Client: An arginine stands out on a largely helical face of my target, a bacterial MerR family transcriptional regulator.

The target sequence is: MTRELTIQQVAEATGLSVHALRYYEKVGLLAPIQRAANGHRRYSVEDVAWLEFLVRLRTTGMSIQQVLAFANLVRENPHDVRERRLLLEAHRDKVKQNLEELAHHLQVIELKIEHYQELEAKGESDRNCIFWNDYLKQALESEA

My starting nanobody, numbered sequentially, is: EVQLVESGGGLVQAGGSLRLSCVASGIILNSILLAWYRQPPGNERDWVATILGRLTLYADSVKGRFTVSRDNAKNTLYLQMNSLEPEDTATYYCWDNLLNIWGQGTLVTVSS

Predicted structure:
């Protein structure tokens, strides 16, 4: 595979900004990036593959410090993957918890949508609205 | 279970065309890095083409003849192979880098 990807091509592929890519190199999330004769960074496909995984960890809620801890485990212990697995298992559990919470938030939004659909169907307007707190309490209690 | 399944292989005469498909099941195929490899009979697996986000990369031996693409609505990676040559004869595999999984392969035979 080619090693001749520009920073702009990598940014496009990964969805990271050029500034984020430079920051990732600076803090050690990437190995030092080779440079062309003109001084421009030259990324490999392997760099993008690694970045894709890091982006997934970030998108699912890992802080930069947590992602760096994972990267250090990979670099320092290339033959022992146990600590990497344990770190990812803990992260998986956090992600599962966040998904459950988001599903509950979605349920509230769905109830609100249903309320407005009922008002539209009945021709009722803001003049006939029940206070938000009272309506929401009734709907959630009937769901329990 | 997460699987990649290739299809579209077969016997074709030199100069002909085939379109290979790689369908993912059990997961959405939205990885940034997806690739096609091929294994000629009695040889090692060789890189053919890569989708890298919106970019496409090709081995020199197939550049201009093969086109890799994806259809997110169908959860499918494609390889359009034109102007086929006998040396393109191989089992073709798709690969998802993020998941580190391969398909089972689909055989392409190009007769002279």
């Amino acid at each position: 595979m080619t090693r001749e990807l520009t920073i702009q091509q990598v940014a496009e592929a990964t969805g990271l900004s050029v500034h984020a890519l430079r920051y990732y190199e600076k803090v050690g999330l990437l190995a030092p990036i080779q440079r062309a004769a003109n001084g421009h960074r030259r990324y490999s496909v392997e760099d993008v593959a690694w970045l894709e995984f890091l982006v997934r960890l970030r998108t699912t809620g890992m802080s930069i410090q947590q992602v760096l801890a994972f990267a250090n485990l990979v670099r320092e212990n290339p033959h022992d993957v146990r600590e990497r697995r344990l770190l990812l298992e803990a992260h998986r559990d956090k992600v599962k918890q966040n998904l459950e919470e988001l599903a509950h938030h979605l349920q509230v939004i769905e109830l609100k949508i249903e309320h407005y659909q009922e008002l539209e169907a009945k021709g009722e307007s803001d003049r006939n609205c029940i206070f938000w707190n009272d309506y929401l309490k009734q709907a959630l209690e009937s769901e329990a | 279970e997460v699987q990649l399944v290739e299809s579209g292989g077969g016997l074709v005469q030199a100069g002909g065309s085939l379109r290979l498909s790689c369908v993912a099941s059990g997961i959405i195929l939205n990885s940034i890095l997806l690739a096609w490899y091929r294994q000629p009979p009695g040889n090692e697996r060789d890189w053919v083409a890569t989708i890298l986000g919106r970019l496409t990369l090709y081995a020199d031996s197939v550049k201009g003849r093969f086109t890799v693409s994806r259809d997110n609505a169908k959860n499918t990676l494609y390889l359009q192979m034109n102007s086929l040559e006998p040396e393109d004869t191989a089992t073709y595999y798709c690969w998802d880098n993020l998941l580190n999984i391969w398909g089972q392969g689909t055989l392409v035979t190009v007769s002279s």

Consultant: That is the target's Arg56, hydrogen-bonded to the binder's Asn30. The binder's CDR loops also reach target helices around Ala13 and Val48, and the N-terminal loop. Every structure and outcome here is computed, and none is measured.

Client: In which direction do p.Ile32Tyr, p.Arg54Ser and p.Leu98Thr push binding?

Consultant: Downward, as predicted. In the baseline, our best design so far, Ile32 in CDR1 rests against target Ala13, Thr14 and Glu52. Arg54 in CDR2 pairs with target Glu12, and Leu98 in CDR3 covers Phe53. The variant has no reliable pose, so the cause stays open.

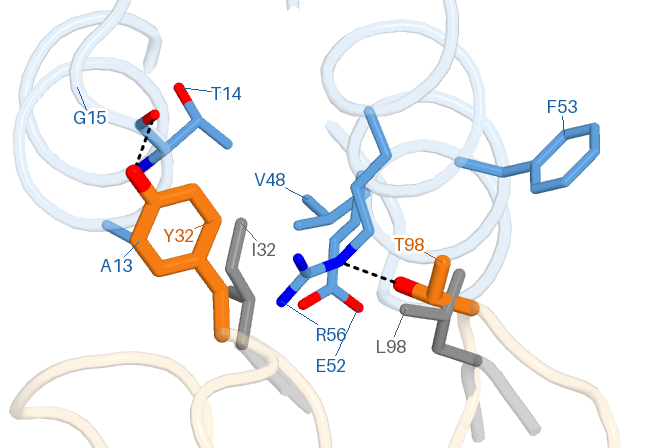
Substitutions p.Ile32Tyr and p.Leu98Thr near target Ala13, Glu52 and Phe53, with old side chains gray, new ones orange and target residues blue. Throughout, dashed lines are the polar contacts of just the one model drawn; the description keeps to bonds found in a majority of the models.

Client: Do p.Asn30Asp, p.Thr50Asp and p.Asn97His reduce binding?

Consultant: No, they are predicted to increase it greatly, and this becomes the baseline. Asp30 turns the hydrogen bonding to target Arg56 into a salt bridge. In CDR2, Thr50 only grazed target Met1, whereas Asp50 pairs with Arg3. Position 97 moves from target Ala49 to Val45. Matching the arginines with acids plausibly helps, though no substitution is isolated.

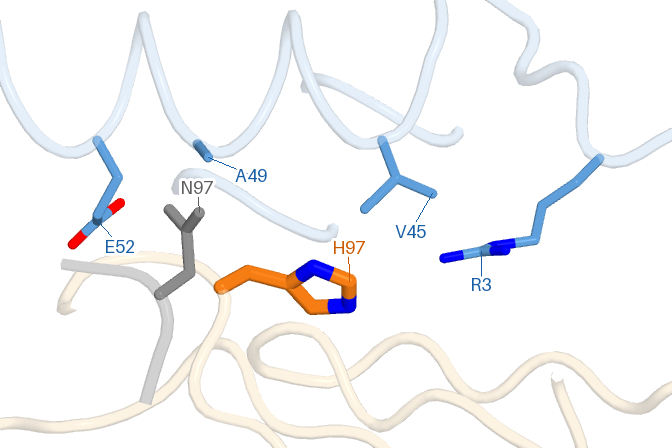
Substitution p.Asn97His near target Val45 and Ala49.

Client: Would p.Ser31Arg, p.Arg54Met and p.Leu98Phe hurt the binder's grip?

Consultant: Yes, the model expects it to weaken. Before and after, position 31 only brushes target Arg56, and position 54 Glu12. Phe98 keeps target Phe53 but loses leucine's packing on Arg56, so the rigid ring may fit less well.

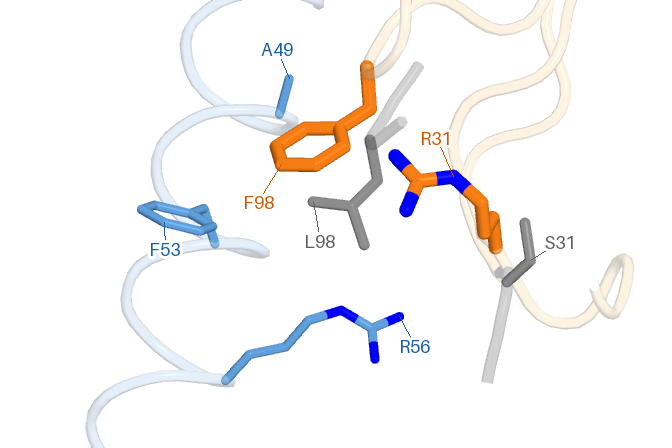
Substitutions p.Leu98Phe and p.Ser31Arg near target Phe53 and Arg56.

Client: Would one anticipate poorer predicted binding with p.Leu52Asn, p.Arg54Asn, p.Leu55Phe and p.Leu98Glu?

Consultant: Yes, much weaker binding is predicted, and no dependable pose emerges. The binder's Leu52 lay against target Val45, Leu55 against Gln9, and Leu98 against Phe53 and Arg56. Polar groups at 52 and 98 may suit those nonpolar contacts poorly.

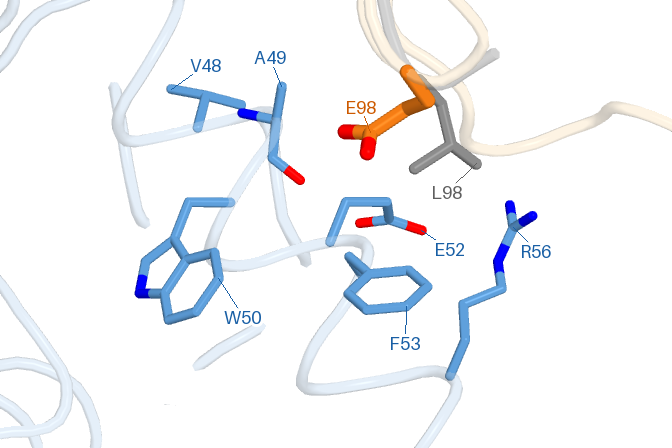
Substitution p.Leu98Glu, overlaid on the baseline pose, near target Phe53 and Arg56.

Client: How do p.Asp30Gly, p.Ile32Asp, p.Asp50Thr and p.Leu57Phe affect recognition?

Consultant: Predicted recognition suffers badly, and the binder cannot be placed with confidence. The acids pairing with target Arg56 and Arg3 are gone. Aspartate replaces an isoleucine beside target Glu52, where like charges could repel. Leu57, in CDR2, had touched target Leu5.

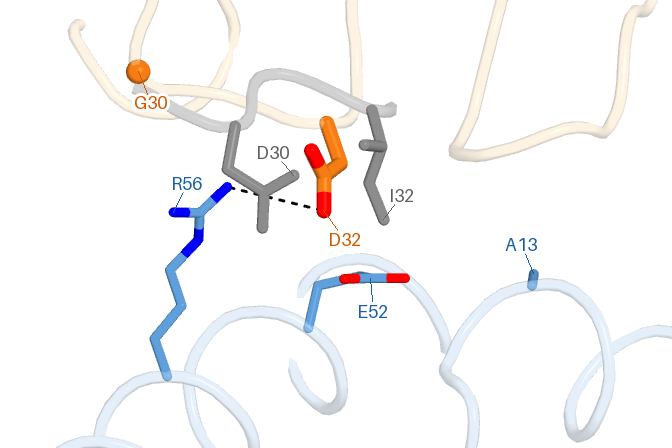
Substitutions p.Ile32Asp and p.Asp30Gly near target Glu52 and Arg56.

Client: Does binding get worse or better with p.Asp30Ser, p.Ser31Trp, p.Asp50Trp and p.Leu57Thr?

Consultant: Far worse, the prediction says, again without a trustworthy pose. Neither Ser30 nor Trp50 can form a salt bridge with the target's arginines, and Thr57 offers target Leu5 less nonpolar surface. The added bulk at 31 is hard to judge.

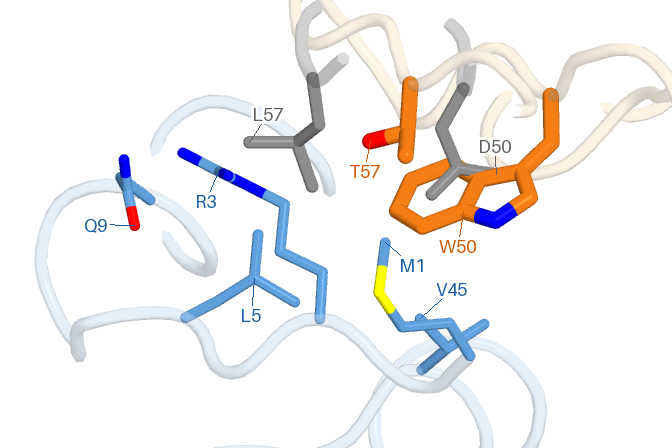
Substitutions p.Asp50Trp and p.Leu57Thr near target Arg3 and Leu5.

Client: Which way do p.Ile32Leu, p.Asp50Thr, p.Leu57Phe and p.Leu99Ala move binding?

Consultant: Sharply downward, in the model. Leu32 adds packing on target Ala13 and Thr14 and a backbone hydrogen bond to Glu52. Phe57 reaches target Arg3 as well as Leu5, while position 99 makes no lasting contact either way. Thr50, however, gives up the Arg3 salt bridge, which may outweigh those gains.

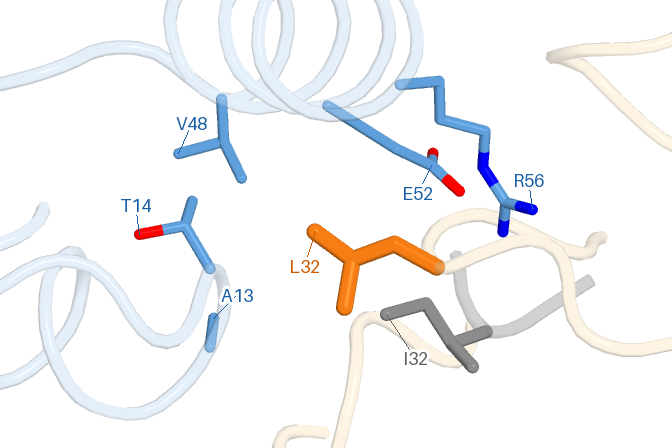
Substitution p.Ile32Leu near target Ala13, Thr14 and Glu52.

Client: Do p.Ile32Asn, p.Leu52Thr and p.Gly53Val reduce binding?

Consultant: Yes, a large reduction is predicted, with the pose left uncertain. Polar side chains replace those that packed on target Glu52 and Val45. Valine might also strain CDR2 where Gly53 skimmed target Ala13.

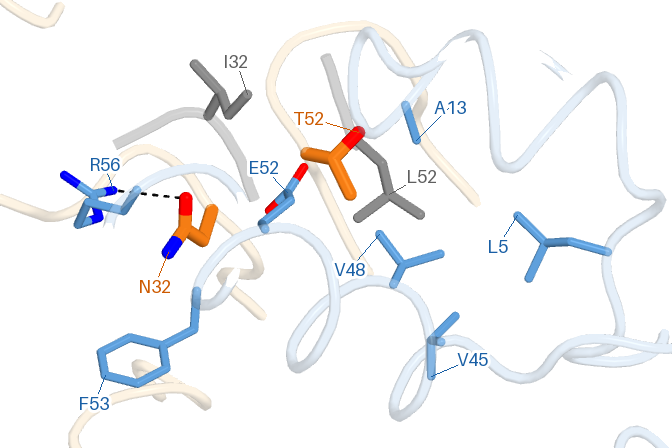
Substitutions p.Leu52Thr and p.Ile32Asn near target Val45 and Glu52.

Client: Would p.Leu29Ile, p.Asp50Val, p.Gly53Met and p.His97Phe loosen the grip?

Consultant: Yes, a weaker grip is expected, and the binder shifts. Val50 trades the salt bridge with target Arg3 for packing on Val45. Met53 reaches target Glu52 and Arg56, and Phe97 moves from Val45 to Ala49 and Trp50. Position 29 still makes no stable contact. New framework hydrogen bonds to target Glu4 and Glu46 apparently fail to compensate.

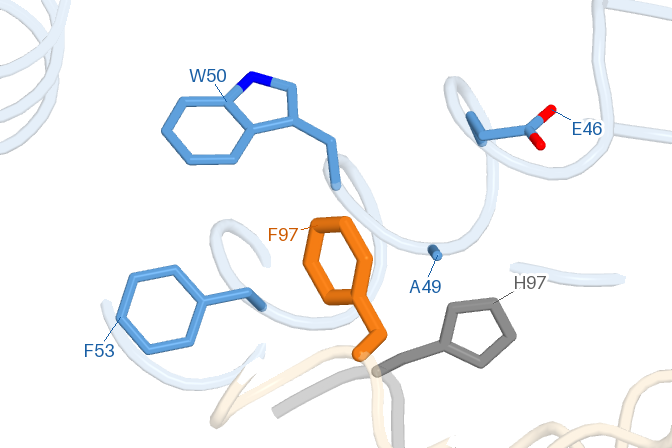
Substitution p.His97Phe near target Ala49 and Trp50, with the old binder overlaid on the new pose.

Client: Are p.Ser31Asp, p.Leu52Arg, p.Arg54Asn and p.Leu55Gln predicted to bind less well than the baseline?

Consultant: Yes, far weaker binding is predicted, with no convincing pose. Positions 31 and 54 were marginal contacts, so I suspect the loss of the leucines against target Val45 and Gln9. Burying arginine's charge at 52 could be costly.

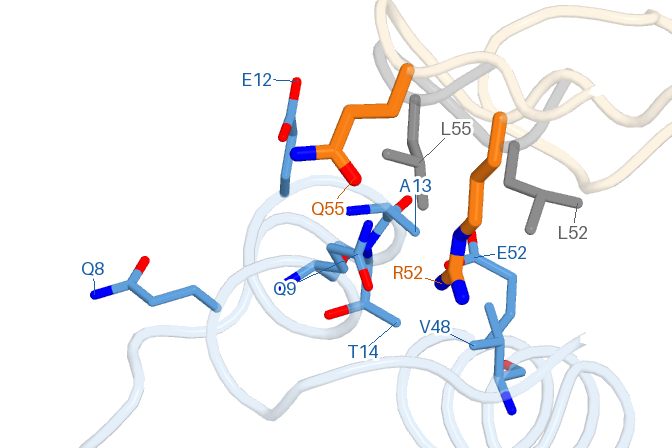
Substitutions p.Leu52Arg and p.Leu55Gln, overlaid on the baseline pose, near target Gln9 and Val48.

Client: What happens to recognition with p.Ile28Leu, p.Ile32Leu, p.Leu33Val and p.Leu57Trp?

Consultant: Predicted recognition improves, making this the baseline. Leu32 extends from target Glu52 to Thr14 and Val48, adding a backbone hydrogen bond to Glu52. The smaller Val33 keeps target Val48 and exchanges Ala49 and Glu52 for Val45. Where Leu57 met target Leu5, Trp57 also covers Arg3 and Val45 and hydrogen-bonds to the Thr2 backbone. Position 28 stays outside the interface. Leu32 also appeared in a losing trial, but here Asp50 is retained.

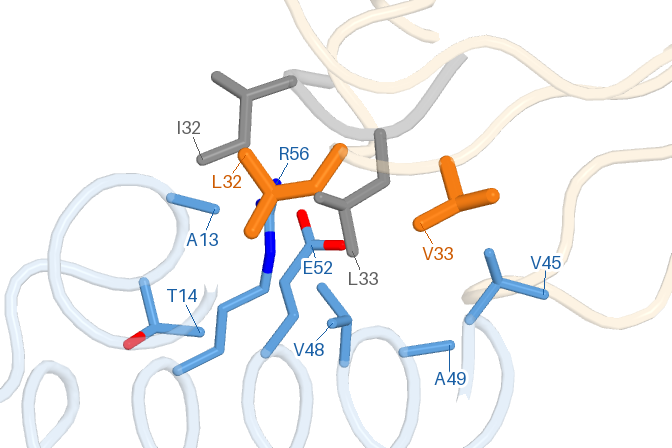
Substitutions p.Ile32Leu and p.Leu33Val near target Thr14, Val45, Val48 and Glu52.

Client: Is binding worse or better with p.Leu32Ile, p.Asp50Thr, p.Trp57Leu and p.His97Asn?

Consultant: Much worse, by prediction. Ile32 keeps most of leucine's contacts, and position 97 touches only lightly either way. But Thr50 loses the salt bridge to target Arg3, and Leu57 merely grazes Val45. Releasing the target's N-terminal loop is the likeliest explanation.

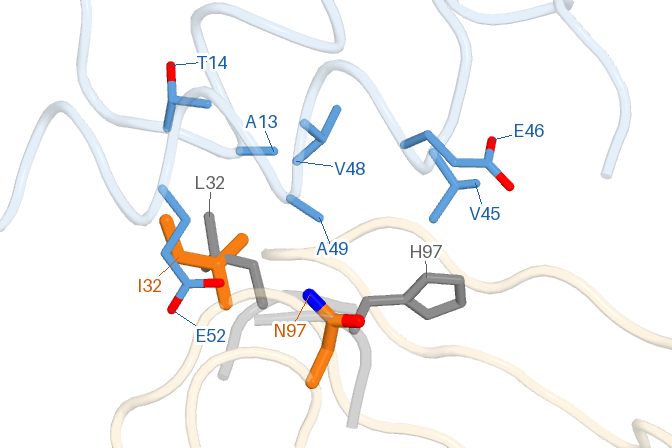
Substitutions p.Leu32Ile and p.His97Asn near target Thr14, Ala49 and Glu52.

Client: Where do p.Leu28Pro, p.Asp50Thr, p.Trp57Phe and p.Leu99Ala take binding?

Consultant: Steeply downward, according to the model, which settles on no firm pose. Thr50 lacks the charge for target Arg3, and Phe57 lacks the ring NH that could bond to Thr2. Positions 28 and 99 had no persistent contacts, though proline could distort CDR1.

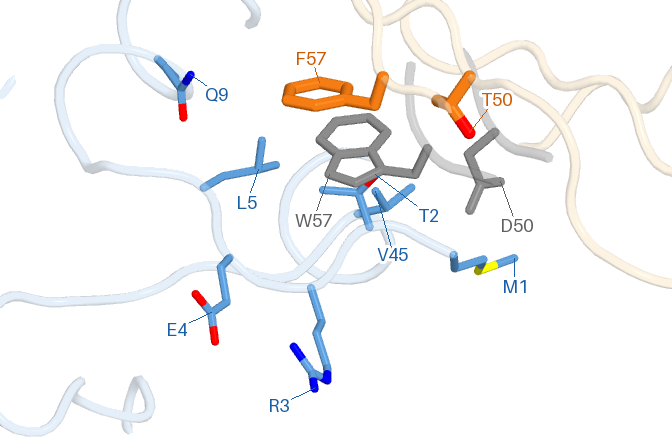
Substitutions p.Trp57Phe and p.Asp50Thr near target Thr2, Arg3 and Leu5.

Client: Do p.Asp30Asn, p.Asp50Glu and p.Leu52Met reduce binding?

Consultant: Yes, a reduction is predicted. Glu50 preserves the salt bridge to target Arg3, and Met52 adds Leu5 to its contacts with Ala13 and Val48. Asn30 offers target Arg56 only a hydrogen bond. That lost charge may matter, as may the greater flexibility at 50 and 52.

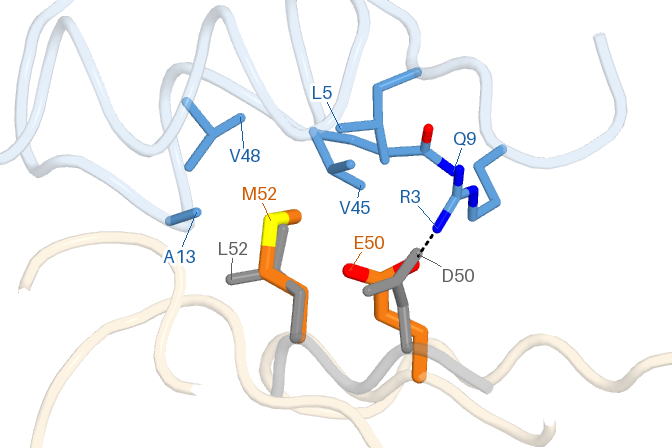
Substitutions p.Leu52Met and p.Asp50Glu near target Arg3, Ala13 and Val48.

Client: Would p.Asp30Asn, p.Leu52Ile, p.Leu55Pro and p.Leu98Ser hurt the grip?

Consultant: Yes, it is expected to weaken greatly. Asn30 loses the salt bridge to target Arg56, and Ile52 swaps Ala13 for Leu5. Pro55 leaves target Leu5 and scarcely reaches Gln9. Ser98 hydrogen-bonds to target Glu52 but abandons the packing on Phe53 and Arg56. Arg54 regains its salt bridge to target Glu12, seemingly too little in return.

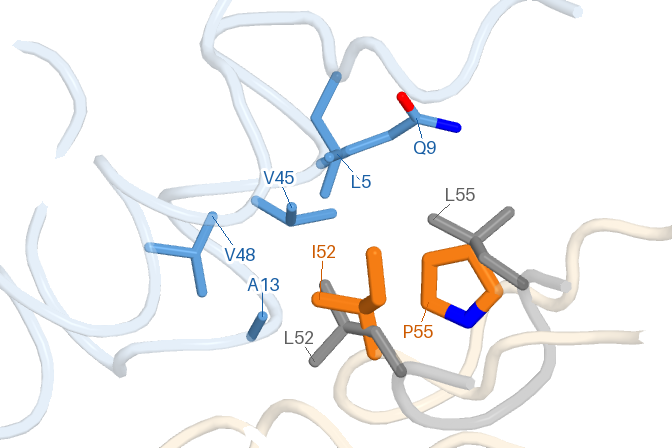
Substitutions p.Leu52Ile and p.Leu55Pro near target Leu5, Gln9 and Val48.

Client: Which design comes out best?

Consultant: The one that adds Leu28, Leu32, Val33 and Trp57 to Asp30, Asp50 and His97. Its predicted binding is far better than the start's, with moderate confidence in the interface.

Its sequence is: EVQLVESGGGLVQAGGSLRLSCVASGILLDSLVLAWYRQPPGNERDWVADILGRLTWYADSVKGRFTVSRDNAKNTLYLQMNSLEPEDTATYYCWDHLLNIWGQGTLVTVSS

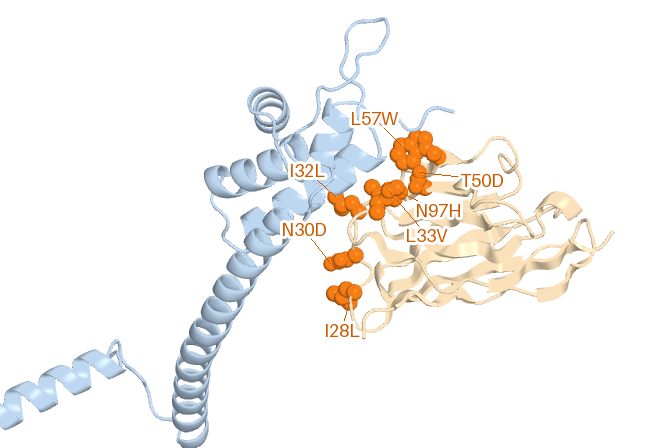
The final complex, with the target pale blue, the binder pale orange and side chains that differ from the start as orange spheres.

Client: What does this target want from a binder?

Consultant: The predictions favor aspartates at binder positions 30 and 50, facing target Arg56 and Arg3. Between them they favor nonpolar packing: Leu32, Val33 and Leu52 around target Val48, Leu55 on Leu5 and Gln9, and Leu98 on Phe53. Trp57 suits the target's N-terminal loop, offering both a broad ring and a hydrogen bond. They argue against removing either acid, or putting polar side chains at 32, 52 or 98. Since substitutions always came in groups, each preference remains an inference.